# An antibody Fv against a Blautia tail fiber protein

The target was the putative tail fiber protein gp53-like C-terminal domain-containing protein from Blautia, possibly just one domain of it.

Target sequence: MAIQTGRVTITPKPNEPTMKKVTFPKPFKSQPGVVMTVISSVPGTNVLGIGTSNNTKDGFEAYVTRINDTETIMVWVAIGPM

Starting Fv, with each chain numbered sequentially: VH: EVQLVESGGGLVQPGGSLRLSCAASGFDLLDASMHWVRQAPGKGLEWVARIAPATDDARYADSVKGRFTISADTSKNTAYLQMNSLRAEDTAVYYCSRFDLIKEGGLDVWGQGTLVTVSS VL: DIQMTQSPSSLSASVGDRVTITCRASQDIYYFLAWYQQKPGKAPKLLIYSATNLFSGVPSRFSGSRSGTDFTLTISSLQPEDFATYYCQQDKKLPWTFGQGTKVEIK

Co-folded model of the target and the binder:
């Protein structure tokens, strides 16, 4: 099992899910597990939701919904076979 | 210490161009959005443009769209405002300012300002 | 675009007075409002962010509050160094917009 990590920053549209594709630096052998969270000094205040989708060996889709249009920095960790 | 230093202002004729620079120190541009705010003589503050270097997303006030281009060079930790087709109403002190994307605490760092005068 | 209407445009007050400046947003901006102080010939300085949070190093005589789309900056006991122009600014939605300013003059 290998671990890859990174950051993704999204310019959100207020009150709507906004997506950005993340490509892993190196592909996994098969679909990894992905966890992601927001980097903020005011966590849980302005972000309505985050999520990942369409996780494959090559990457995933990062989603954020926020009440305003401030760019949101998220950190992710992926773990899977390589 | 966190600092912003603007440069590149001056006197220019209508229709001319100027390029403003905003040199940042003490923080990483990738953790911020960088803003230009201007103030005409005797007038209030007007937001002009923003760049988020991490997304390369640029936004502009309607009054400058199509004429101004904001950009950033993360290797030099510097933001820029290219101003083309300048008009008399663009005469102002131009401030750059930082919004820390992690702190989310307003425009918390400002430069000293650089004066742009557009006059025949 | 979100318009910010600030009042009064100017005021005169004595040292020690309680000063109140108001700012109204043209639509709901939740708590996405900041207050700035600007002295002649100087860049603005952040006082209050998120409508009510005092920025680091700002004296505690400054405070901010919200009631719906109405926002208030209060100086509880005006000091000589508080002569300045004050601006509100919404950071809910781009383009970010400022109120027109309130000039505070010390008698």

All structures and outcomes here came from computational prediction, and none was measured in the laboratory.

## CDR-H2 and CDR-L3

Round 1 combined heavy T55A with light L94I. Heavy T55 had rested against target T9 and I10 and hydrogen-bonded to T11, while light L94 touched target D69 and bonded to it through its backbone. Computed binding went up, and this design became the reference, the running best on which later replacements were made.

Heavy A55 kept the T9 contact, and the backbones of heavy A54 and A55 now bonded to target K20. Light I94 retained only the backbone bond, but heavy R50 gained a salt bridge and a hydrogen bond with target D69. A smaller residue at 55 may have let the loop settle closer, though this round could not separate the two replacements.

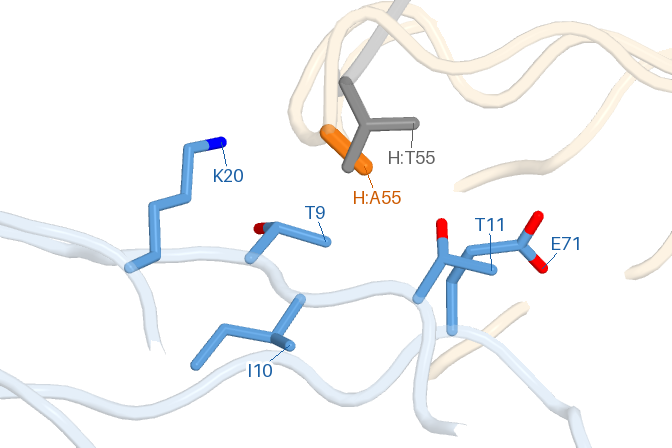
Heavy T55A near target T9, I10, T11 and K20, with the old side chain gray, the new one orange and target residues blue. Each close-up shows one of several predicted models, with close polar atoms joined by dashes; the text goes by what most predictions agree on, which may be fewer bonds.

Round 2 tried light I94H, where isoleucine had offered just its backbone bond to target D69. Predicted affinity was about unchanged, so I94 stayed. Histidine added contact and another hydrogen bond with D69, but heavy R50 let go of that aspartate and heavy D57 lost a bond to target T11. The gains and losses probably cancelled.

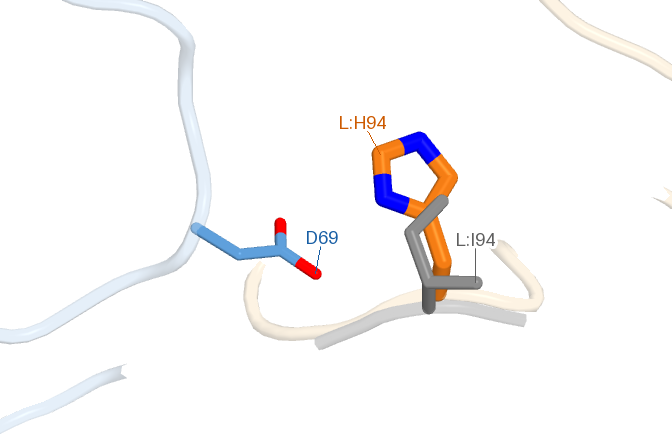
Light I94H beside target D69.

## CDR-H1 and the light-chain aromatics

In round 3, heavy S33T accompanied light F32I. The serine had only grazed target E71, whereas the phenylalanine lay against target N46, I67 and N68. The pair scored below the reference and was dropped. Heavy T33 pressed against E71 and light I32 reached the same three neighbours, yet heavy R50 lost its bonds with target D69 and heavy I102 its contact with S40. Either β-branched residue might have shifted the fit.

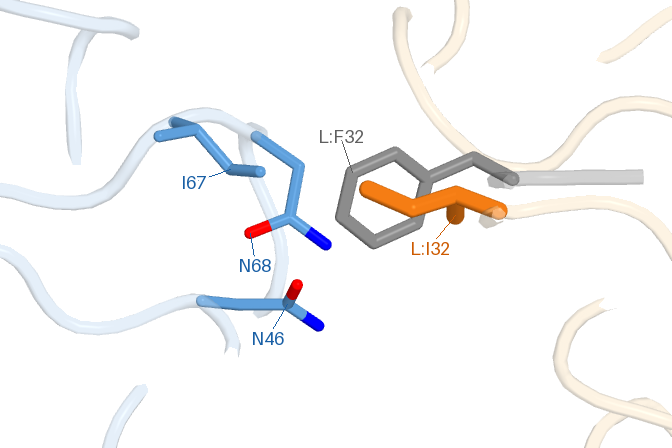
Light F32I with target N46, I67 and N68.

Heavy D31E, in round 4, lengthened a side chain that formed a salt bridge with target R7. It came out level in the prediction and was not adopted. Glutamate preserved the bridge and also touched target I73, while heavy A54 lost its backbone bond to K20. Either acid seemed adequate for the arginine.

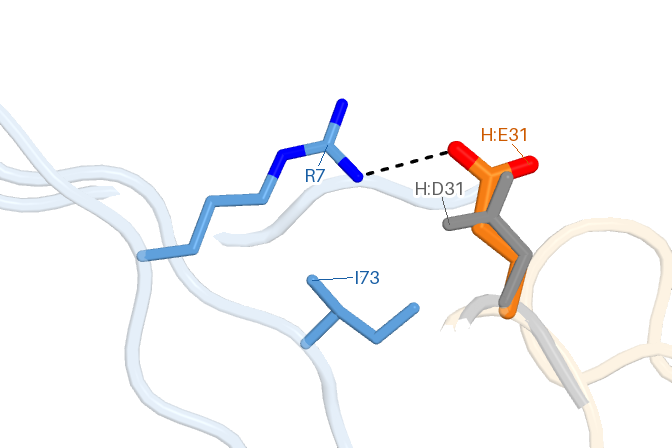
Heavy D31E next to target R7 and I73.

Round 5 paired heavy D31E, again replacing the partner of target R7, with light W96Y, where tryptophan had scarcely reached target D69. Predicted affinity increased, and both replacements entered the reference. Heavy E31 behaved as before, light Y96 touched and hydrogen-bonded to D69, and heavy S33 gained a bond to target E71. Since D31E alone had been neutral, the tyrosine was the likelier cause, its hydroxyl perhaps better placed for the carboxylate than the indole had been.

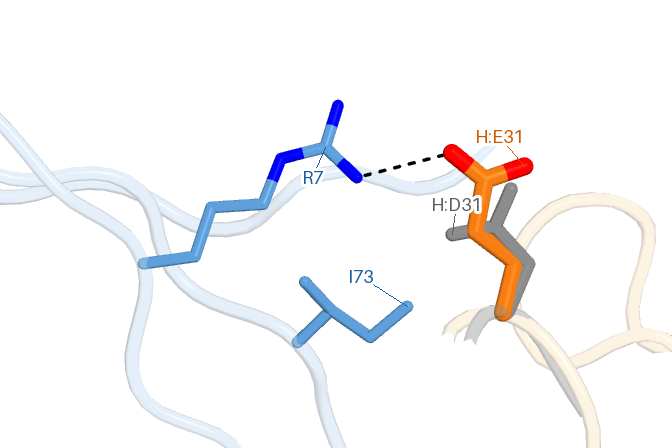
Heavy D31E, one of this round's two replacements, with target R7 and I73.

## The heavy chain around target T9, T11 and E71

Round 6 made heavy D57S, replacing an aspartate that contacted and hydrogen-bonded to target T11. Computed binding held steady, and D57 remained. Serine kept the hydrogen bond, suggesting that the charge was dispensable. The heavy S33–target E71 and heavy A55–target K20 bonds disappeared without evident cost.

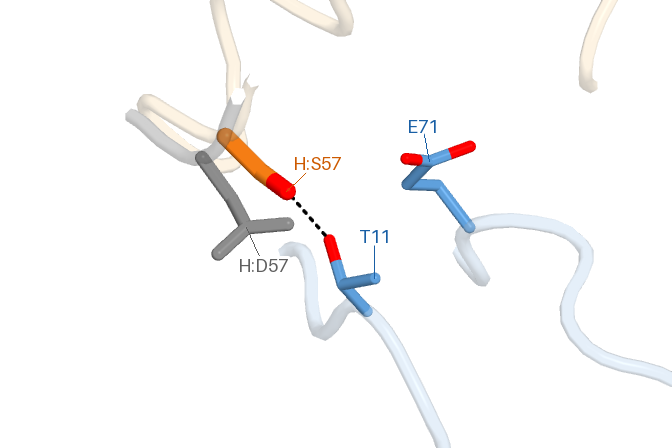
Heavy D57S near target T11 and E71.

Heavy A54K and light F32Y came together in round 7. The alanine had sat against target T9, and the phenylalanine against target N46, I67 and N68. This design came out behind in the prediction and was set aside. Heavy K54 made a backbone bond to target K20 but left T9, while light Y32 kept its neighbours and added a bond to N46. Placing one lysine near another may have been costly, but the contacts did not single out either replacement.

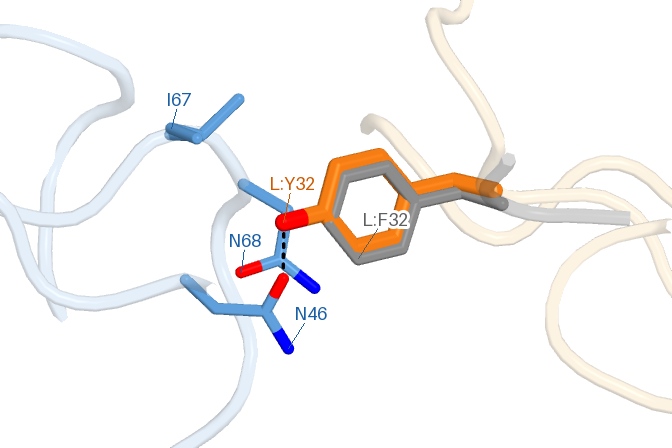
Light F32Y among target N46, I67 and N68.

Round 8 introduced heavy R50Y/F99K. Arginine had formed salt bridges with both target D69 and E71, and phenylalanine had covered T70 between them. The design scored far below the reference and was discarded. The prediction could not place the Fv reliably, so no new contacts could be read. Losing the charge that served two acids was a plausible cause, as was exchanging an aromatic ring for lysine.

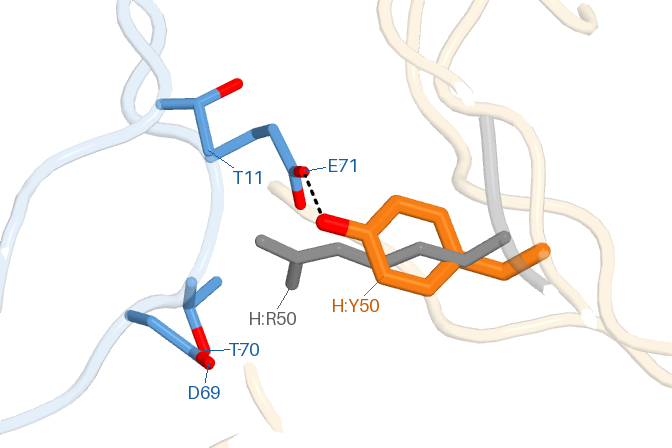
Heavy R50Y with target T11, D69, T70 and E71.

In round 9, heavy A55T restored the starting residue where alanine had touched target T9 and bonded through its backbone to K20. Predicted affinity decreased sharply, so A55 was kept. Threonine still touched T9, but the K20 bond vanished, along with the bonds from heavy S33 to target E71 and heavy D57 to target T11. This single replacement supported a role for alanine in round 1. Its small size probably mattered more than any one bond, since two of these had gone harmlessly in round 6.

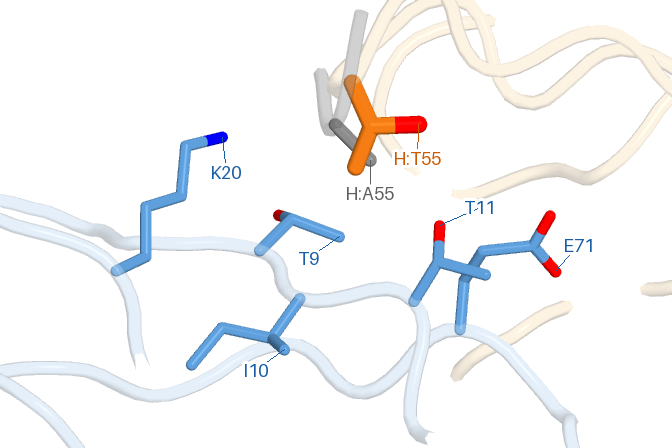
Heavy A55T near target T9, I10, T11 and K20.

Round 10 tested heavy R50H/L101K, changing the arginine that bridged target D69 and E71 and a leucine lying on target E71 and I73. Computed binding went down steeply, and the reference stood. Again no trustworthy bound arrangement emerged. Histidine is shorter than arginine and mostly neutral, and lysine would put a charge against I73. Both rounds that removed heavy R50 ended this way, which suggested it was an anchor, although it was never replaced alone.

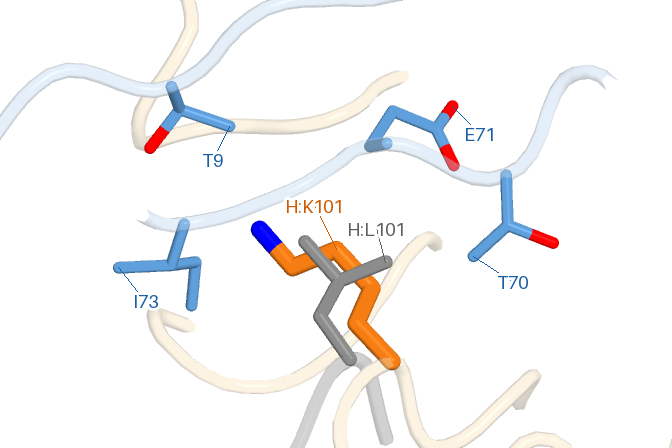
Heavy L101K with target T9, T70, E71 and I73.

## CDR-L1, CDR-L3 and CDR-H3 along the target's loops

Light Y31K, in round 11, replaced a tyrosine with no consistent target contact. It scored about even with the reference and was not carried forward. The lysine hydrogen-bonded to target N46, and heavy E104 gained a bond there too. Such bonds may have been worth little more than the bonds to water they displaced.

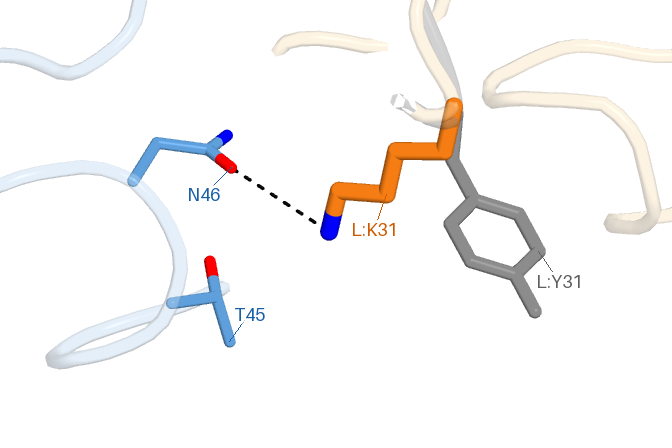
Light Y31K near target T45 and N46.

Round 12 made light Y96K, where tyrosine had touched and hydrogen-bonded to target D69. The design came out ahead in the prediction and became the reference. Lysine formed a salt bridge with D69, and light D91 gained a backbone bond to target N68 while also coming near D69. A positive charge between these acids probably helped. The progression from tryptophan through tyrosine to lysine fitted an increasingly good partner for a carboxylate.

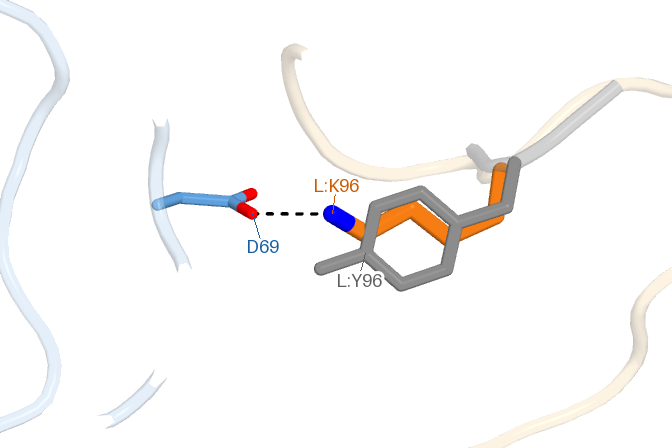
Light Y96K beside target D69.

Round 13 joined heavy K103L to light K92G. Heavy K103 had bonded to target S41 through its backbone, while light K92 touched target N68 and shared a main-chain bond with D69. Predicted affinity decreased, and neither replacement was retained. Leucine preserved the S41 bond, but glycine hardly reached N68 or D69. The contacts pointed toward glycine, which removed a side chain and could loosen the loop, without clearing leucine.

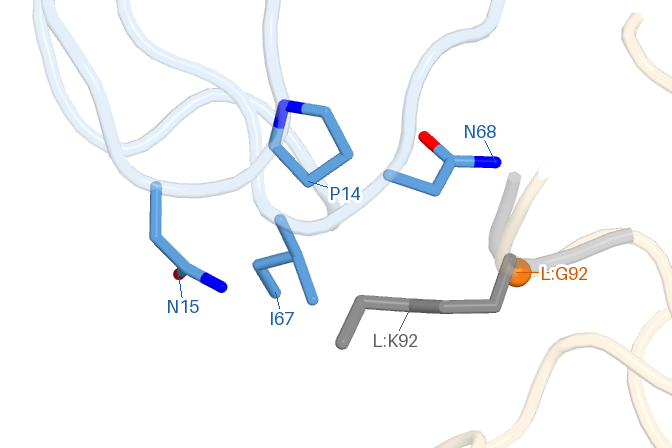
Light K92G with target P14, N15, I67 and N68.

Heavy E104S followed in round 14. Glutamate had made a salt bridge with target R66, hydrogen bonds with S40 and N46, and contact with V42. The design came out far behind in the prediction, so E104 stayed. Serine merely brushed target S40, S41 and R66, and heavy I102 lost contact with S40. It evidently lacked the reach and charge to hold this polar cluster.

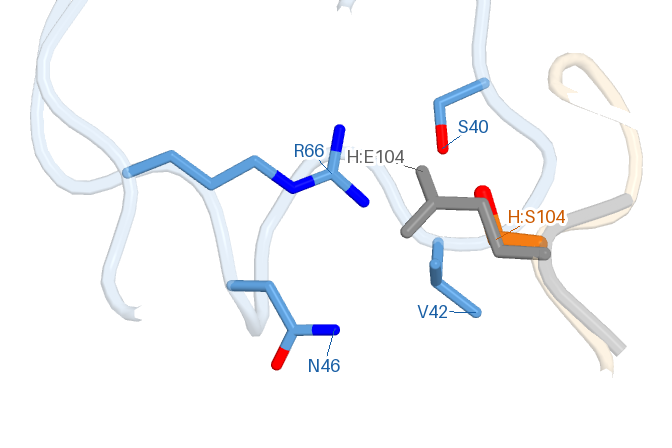
Heavy E104S among target S40, V42, N46 and R66.

In round 15, light K92Y replaced the lysine that touched target N68 and shared a main-chain bond with D69. Computed binding went up, making this the new reference. Tyrosine kept both interactions, spread onto target P14 and I67, and hydrogen-bonded to N15. Light Y31 also gained bonds to target N46 and the backbone of T45. The ring likely filled space that lysine, and glycine even more, had left open.

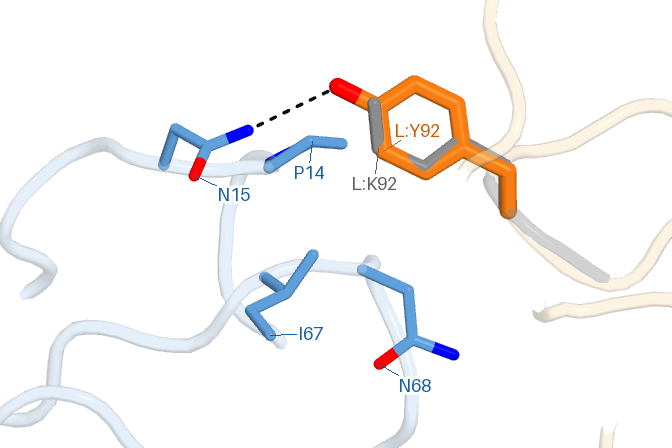
Light K92Y with target P14, N15, I67 and N68.

## The whole interface

The round 15 design was the best overall. Carrying heavy D31E/T55A and light K92Y/L94I/W96K, it scored far above the start, with a confidently predicted interface.

Final Fv: VH: EVQLVESGGGLVQPGGSLRLSCAASGFDLLEASMHWVRQAPGKGLEWVARIAPAADDARYADSVKGRFTISADTSKNTAYLQMNSLRAEDTAVYYCSRFDLIKEGGLDVWGQGTLVTVSS VL: DIQMTQSPSSLSASVGDRVTITCRASQDIYYFLAWYQQKPGKAPKLLIYSATNLFSGVPSRFSGSRSGTDFTLTISSLQPEDFATYYCQQDYKIPKTFGQGTKVEIK

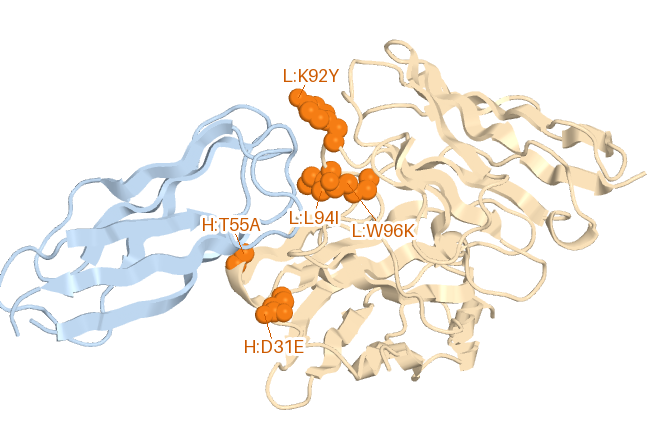
The final complex, with the target pale blue, the Fv pale orange and side chains that differ from the start as orange spheres.

The predictions favored complementary charges at two sites. Target D69 and E71 suited the long, positive side chains of heavy R50 and light K96, while target R66, with S40 and N46, suited the long acid of heavy E104. Target R7 accepted either aspartate or glutamate at heavy 31.

Shape mattered around these charges. The models preferred a small alanine at heavy 55 beside target T9 and K20, and a tyrosine at light 92 spanning target P14, N15, I67 and N68. Heavy F99, L101 and I102 supplied nonpolar contact with target T70, I73 and I39, and the CDR-H3 backbone bonded to target S41. Light F32 covered target N46, I67 and N68, although it, F99 and L101 were only ever replaced in pairs with other residues.

The predictions argued against shortening heavy E104 to serine or restoring threonine at heavy 55. Less certainly, they disfavored removing heavy R50, putting lysine at heavy 54, 99 or 101, or putting glycine at light 92. Added hydrogen bonds at light 31 or 94 brought no computed gain, whereas a matched charge at light 96 and a broader contact at light 92 did.